Q: The target is a DUF386 domain-containing protein from Gammaproteobacteria: MITGNLSTLTMATLPPVLAGLLARPEHRLAALQARDDGRIQPEGESWFCTLSPACTAPAETRHTEFHRQYLDIQILLTGEEIVHFSCADARNQQAEERKPDLFIVDQPQLPHSVRLQPGDFVIFYPGEAHQALCAAGEAAAVRKSVFKIPLAMLESRA

The starting binder is a nanobody, numbered sequentially along its chain: EVQLLESGGGEVQPGGSLRLSCAASGFTSSLPAVHWYRQAPGKQREWVSTIIIGDVTRYASSVKGRFTISRDNAKNTLYLQMSSLRAEDTAVYYCAKASHYGSTIDDLDYWGQGTLVTVKP

This is the structural model for those sequences.
Amino acid sequence: MITGNLSTLTMATLPPVLAGLLARPEHRLAALQARDDGRIQPEGESWFCTLSPACTAPAETRHTEFHRQYLDIQILLTGEEIVHFSCADARNQQAEERKPDLFIVDQPQLPHSVRLQPGDFVIFYPGEAHQALCAAGEAAAVRKSVFKIPLAMLESRA
Amino acid sequence: EVQLLESGGGEVQPGGSLRLSCAASGFTSSLPAVHWYRQAPGKQREWVSTIIIGDVTRYASSVKGRFTISRDNAKNTLYLQMSSLRAEDTAVYYCAKASHYGSTIDDLDYWGQGTLVTVKP
């Protein structure tokens, strides 16, 4: 798990591939905030990004999930969000694959949390359980950008 | 079984108006976030509008000021009021919802069959 802010990328000590991706001008906070919602996958890229409004909810109503194939870069664009998470590997825990690469954990144990403000991001590697869209008070509107990065993209070293 | 059914499409002259409806069934809870998308012939689906909790609304830049999204939670129905229609608005219009709370387009598991809107040239 890595957390940081788009305005101070070098402080997050990102893998070079992720640092380069987030440093692109079209991925700066103001550019993402101005962009229409929907899916973005530039031609020839193996990663994709989605921008969407969302609703926060009480943590007890939120699913806990992990992935096996994709790394998540979750960026808060507007509003406020709490994300609960674990640094333990959840891939051996009881979980239901609700759809491709989305595993819902049956009995989550999430000892950590981060409160996100606009421009903050959190990165979850495959196996890191997380519970996003938790309310930082009452349920409220937010807007998010989520990058899905195939693990193979990080393993390229040619 | 979750089902979404769009209606209200048709032919209209430039500058005209239409109101689209999306009836939702098979849900056991209210619709916290629902979306309109459209697909013109030969193009990818594009986002049009979203309504979320507290009636917070968002619009694509191409439709802002011309389209209004609304919903009736008691009837599980989503609406899209379209005005000042243009030829580029010709598309099949879809409503969509995720299987879990607050998802992005890639998490949208429930789509309607679509309703065709044709704006005559």

A: All structures and binding outcomes here are computational predictions, and none has been measured.

Q: In what direction, if any, would L108F in the binder move binding?

A: No direction; predicted binding stays put. L108 in CDR3 has no steady target contact. F108 forms a backbone hydrogen bond to target K99, and binder Y101 gains packing against target H63 and R98. These additions bring no clear benefit, so the starting design remains the reference.

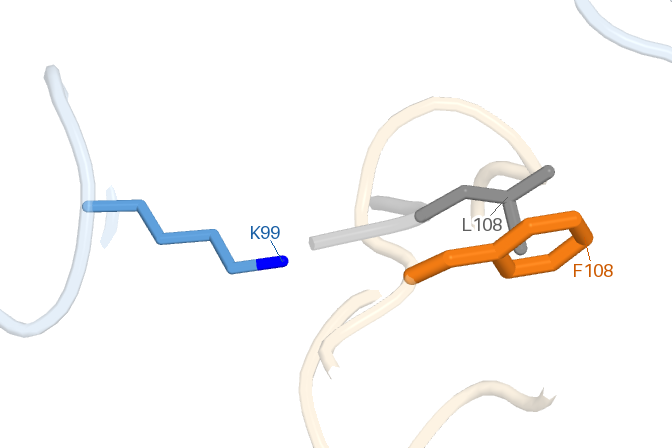
L108F is shown near target K99, with the old side chain gray, the new one orange and target residues blue. Only one of the repeated predictions is pictured each time, with dashes for its possible hydrogen bonds; the text goes by what most predictions agree on, which may be fewer bonds.

Q: Tell me whether I52M with R58H affects binding.

A: It seems to: predicted binding weakens. In the reference's CDR2, I52 rests on target P53 and A141, while R58 lies against target D37, P53 and R143 and forms a salt bridge with D37. The variant cannot be placed reliably, and this step cannot separate the two substitutions. Neither is kept.

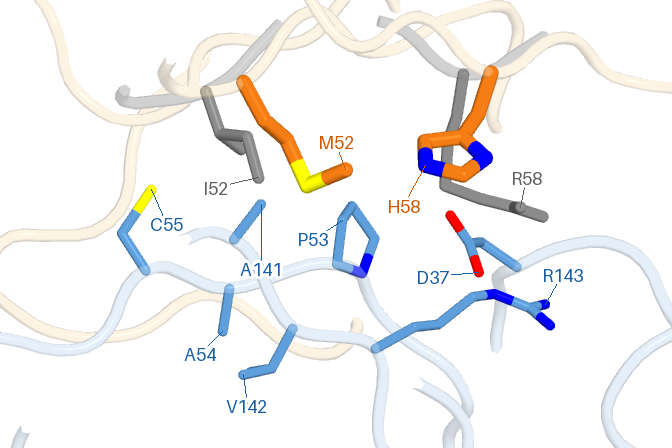
I52M and R58H are shown with target D37, P53, A141 and R143.

Q: Is R58Y an upgrade?

A: No, a predicted downgrade, and it is dropped. Tyrosine would remove the positive charge close to target R143, but also the salt bridge to D37. That bridge may matter more, though there is no dependable model of the new contacts.

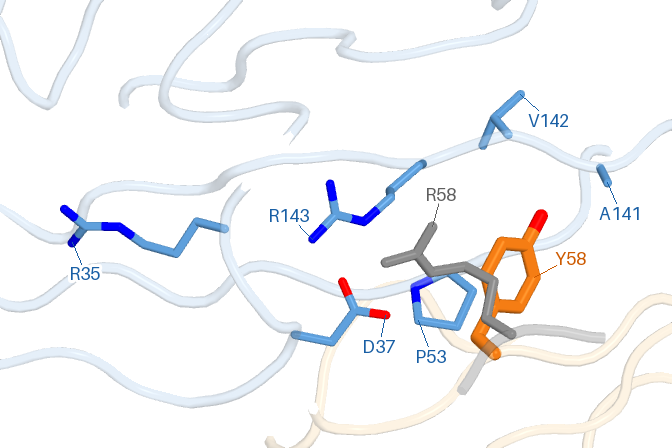
R58Y is shown with target R35, D37, P53 and R143.

Q: Which way, if any, would R58K move binding?

A: Downward, in the prediction, so R58 stays. Lysine keeps the charge, yet the binder's placement again becomes uncertain. This suggests that the site around target D37 needs arginine's reach or its flat, hydrogen-bonding guanidinium group.

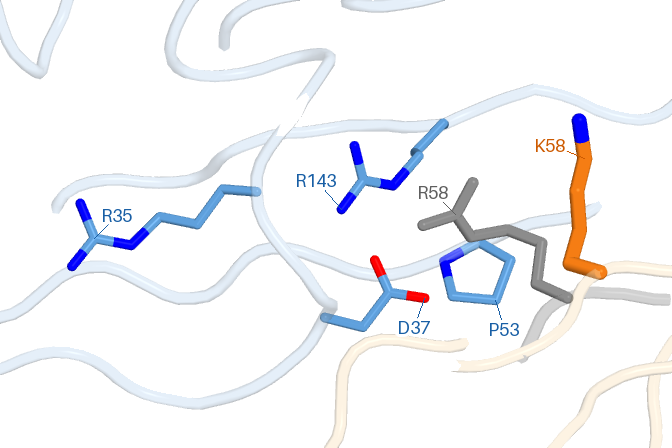
R58K is shown with target R35, D37, P53 and R143.

Q: Tell me whether D106S affects binding.

A: It doesn't appear to in the prediction. D106 in CDR3 has a salt bridge to target R39, packing with T50 and a backbone hydrogen bond to K99, whereas serine only grazes K99. The contacts don't explain why so little changes. The reference stands.

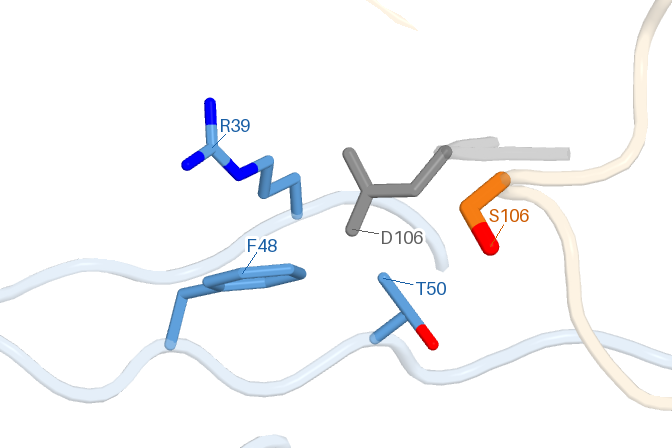
D106S is shown with target R39, F48 and T50.

Q: Is D107T an upgrade?

A: No, more of a predicted sidegrade, and it is not kept. D107 in CDR3 forms a salt bridge with target K99, while threonine just brushes K99 and L102. The bridge looks dispensable, perhaps because binder D109 also pairs with that lysine.

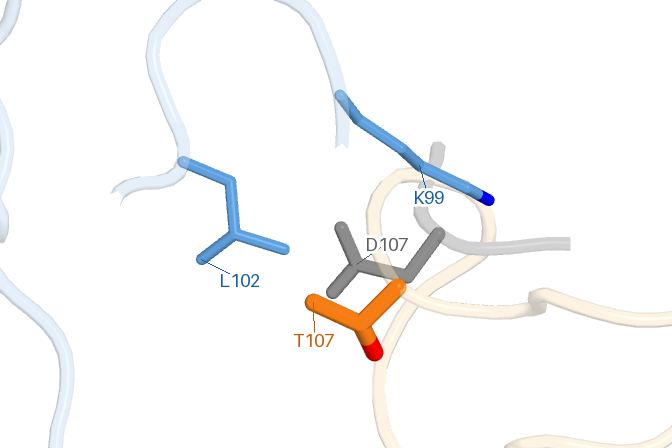
D107T is shown with target K99 and L102.

Q: In what direction, if any, would T50Q with R58K move binding?

A: Steeply downward, by prediction, so both are discarded. Binder T50 in CDR2 sits against target P53, as does R58, and the variant has no reliable placement. R58K alone costs less, so the longer glutamine probably adds harm, possibly by crowding the proline.

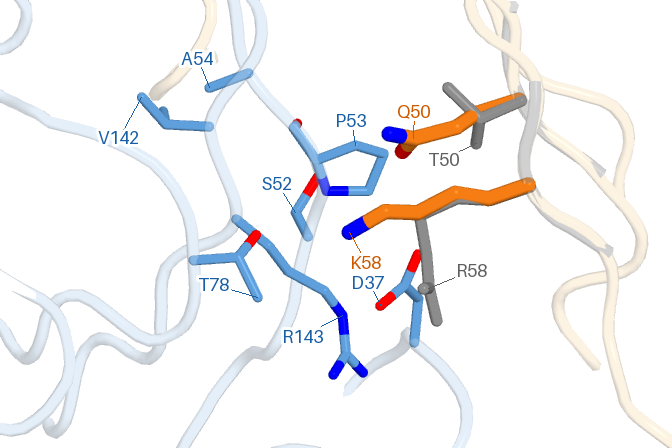
T50Q and R58K are laid onto the earlier design's pose, with target D37, S52, P53 and R143.

Q: Tell me whether S103E affects binding.

A: It seems to: predicted binding improves. S103 in CDR3 makes a backbone hydrogen bond to target S52, while glutamate only skims target A54 and L133, so these contacts don't account for the gain. The reference now carries S103E.

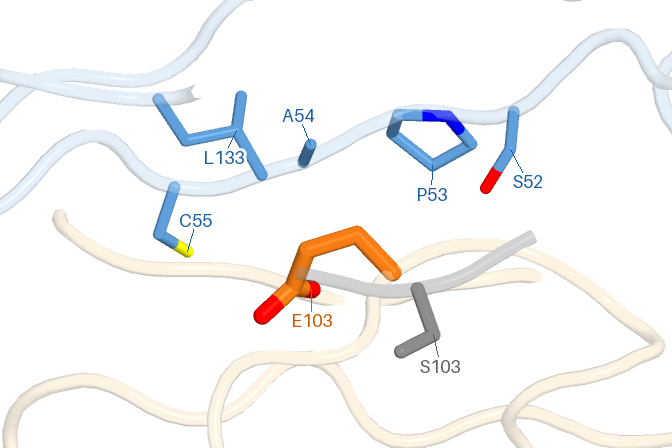
S103E is shown with target S52, A54 and L133.

Q: Is I52V with T104H an upgrade?

A: No, a sidegrade in the prediction. Valine keeps the contacts I52 has in this reference, with target P53, C55 and A141. In CDR3, T104 lightly touches target T50 and S52, whereas histidine hydrogen-bonds to T50 and packs against it and V146. Binder E103 also meets target E65. The added contacts yield no net gain, and neither substitution is kept.

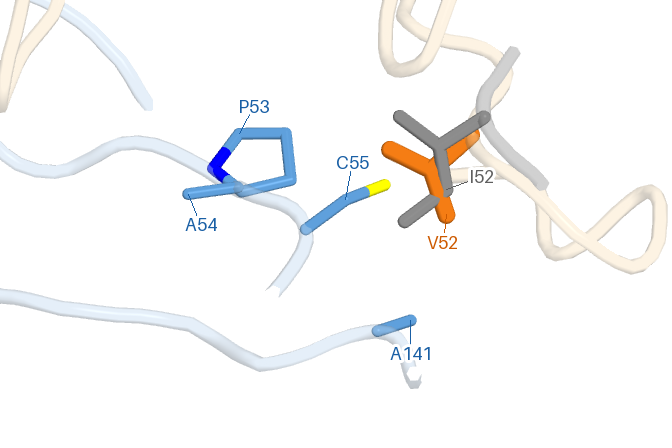
I52V is shown with target P53, A54, C55 and A141.

Q: Which way, if any, would S99G move binding?

A: Upward, by prediction, and it joins the reference. Neither residue at this CDR3 position steadily contacts the target, but binder Y101 gains packing against target I104. Glycine allows backbone angles that serine disfavors, which may help the loop settle.

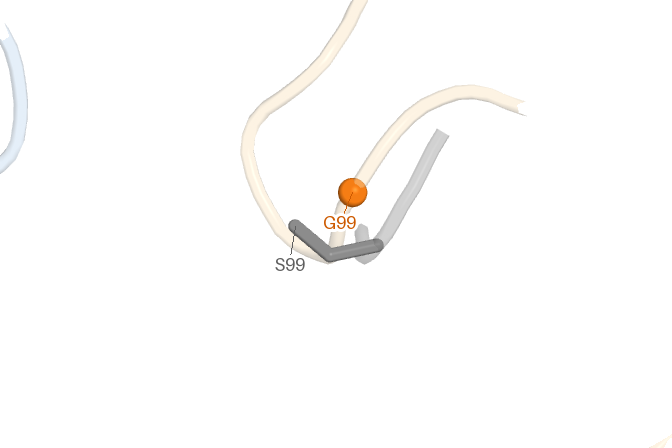
S99G is shown with no target residue close enough to draw.

Q: Tell me whether E103A affects binding.

A: It seems to: predicted binding weakens, so E103 stays. In the current reference, glutamate forms a salt bridge with target R62 and lies against H63 and L133, despite the like charge of nearby E65. Alanine merely grazes target P53 and A54, and binder I53 loses its contact with target A141. Both length and negative charge plausibly matter here.

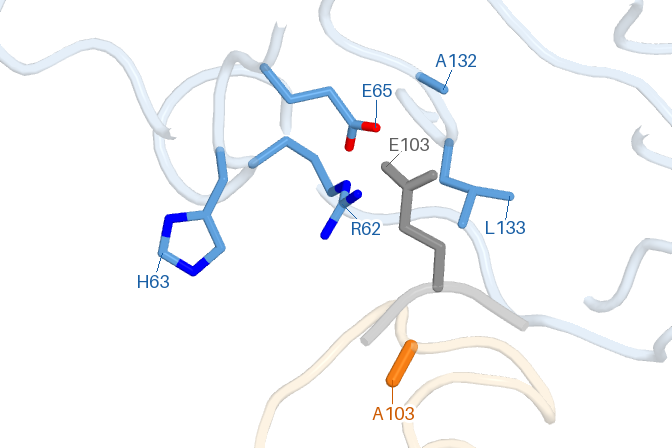
E103A is shown with target R62, H63, E65 and L133.

Q: Is I52L an upgrade?

A: Yes, a predicted upgrade, and it carries forward. I52 here contacts target P53 and A141. Leucine also reaches C55, and binder V56 gains packing against target A141. Valine touches the same residues in its paired step without a gain, so leucine's shape, branching farther from the backbone, may simply fit this nonpolar patch better.

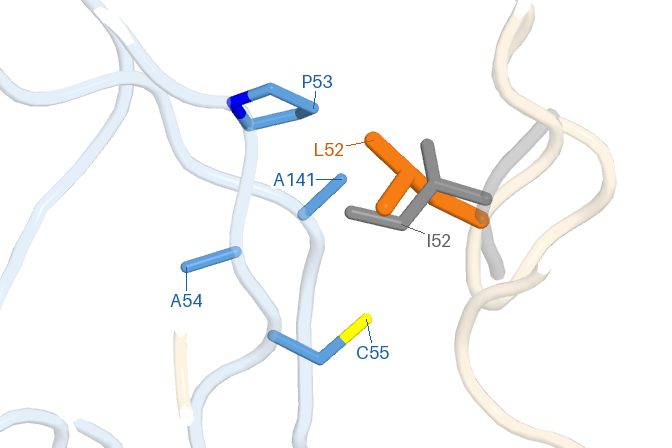
I52L is shown with target P53, A54, C55 and A141.

Q: In what direction, if any, would A98L move binding?

A: Sharply upward, in the prediction, making a new reference. Neither alanine nor leucine at this CDR3 position has a steady target contact. However, binder E103 gains a hydrogen bond to target H63, and binder T104 now meets target V146. The larger side chain may brace the loop from within.

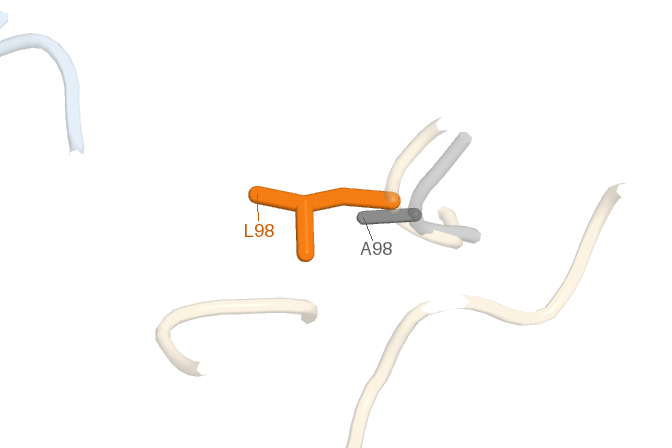
A98L is shown with no target residue near enough to draw.

Q: Tell me whether E103S with D106E affects binding.

A: It seems to: predicted binding weakens greatly, and neither is kept. S103 has only glancing contacts, losing the salt bridge to target R62 and the hydrogen bond to H63. E106 retains the bridge to target R39 and packing with T50, and adds F48. Binder I105 loses its backbone hydrogen bond to target S52. Given E103A, losing E103 is a likely cause, but D106E may contribute.

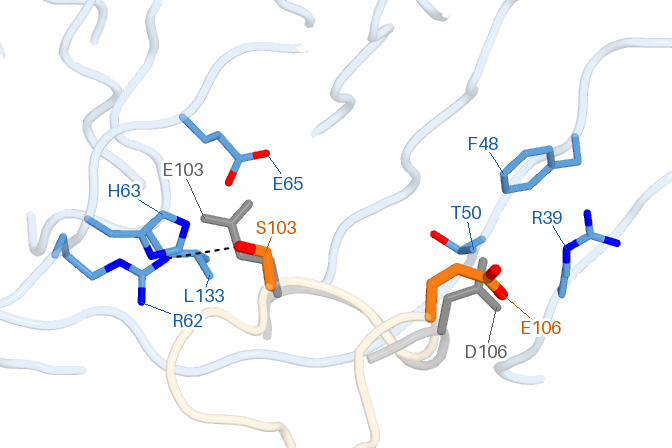
E103S and D106E are shown with target R39, F48, T50, R62 and H63.

Q: Is H100E with I105L an upgrade?

A: Yes, a predicted upgrade, and both CDR3 substitutions are kept. H100 has no steady contact, while glutamate brushes target R98 and K99, whose positive charges may suit it. I105 lies against target G38, R39, T50 and S52; leucine shifts to D37, S52 and P53, keeping the backbone hydrogen bond to S52. Binder L52 and R58 gain packing with target A54 and D37 respectively, and binder D106 gains a hydrogen bond to target T50. Neither substitution can be credited alone.

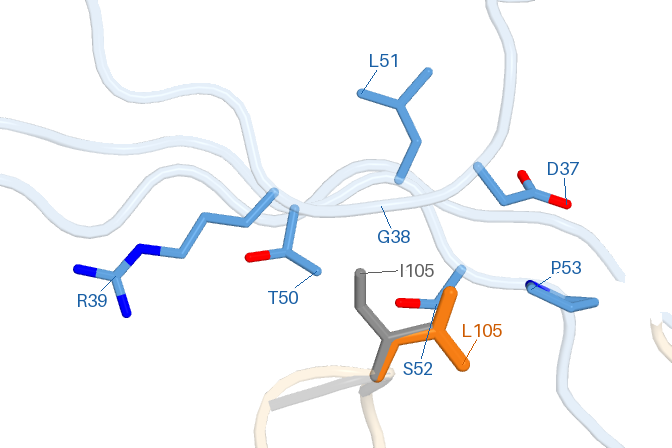
I105L is shown with target D37, G38, R39, T50, S52 and P53.

Q: Which design is best overall?

A: The one carrying I52L, A98L, S99G, H100E, S103E and I105L, which has a confidently modelled interface and is predicted to bind far better than the start: EVQLLESGGGEVQPGGSLRLSCAASGFTSSLPAVHWYRQAPGKQREWVSTILIGDVTRYASSVKGRFTISRDNAKNTLYLQMSSLRAEDTAVYYCAKLGEYGETLDDLDYWGQGTLVTVKP

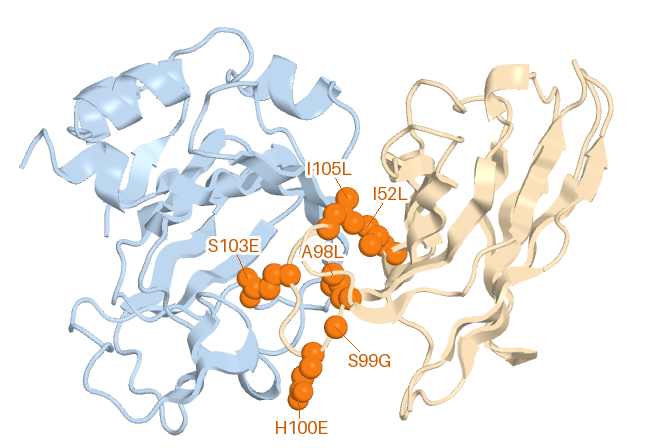
The whole final complex is shown with the target pale blue, the binder pale orange and the substituted side chains as orange spheres.

Q: What does this target want from a binder?

A: The predictions favor well-placed charges around a nonpolar patch: arginine at binder position 58 for target D37, glutamate at 103 for target R62 and H63, and leucine at 52 for target P53, C55 and A141. Within CDR3 they favor L98 and G99, probably for loop shape, and E100 with L105 as a pair.

Binder W47 and S61 at target D36, binder Y101 at target H63, R98 and I104, and binder D109 at target K99 also support the modelled interface, though no step varies them. The salt bridges from binder D106 and D107 each appear dispensable in the starting design.

The predictions argue against replacing binder R58, even with lysine and especially alongside T50Q, and against shrinking E103 to a small neutral residue.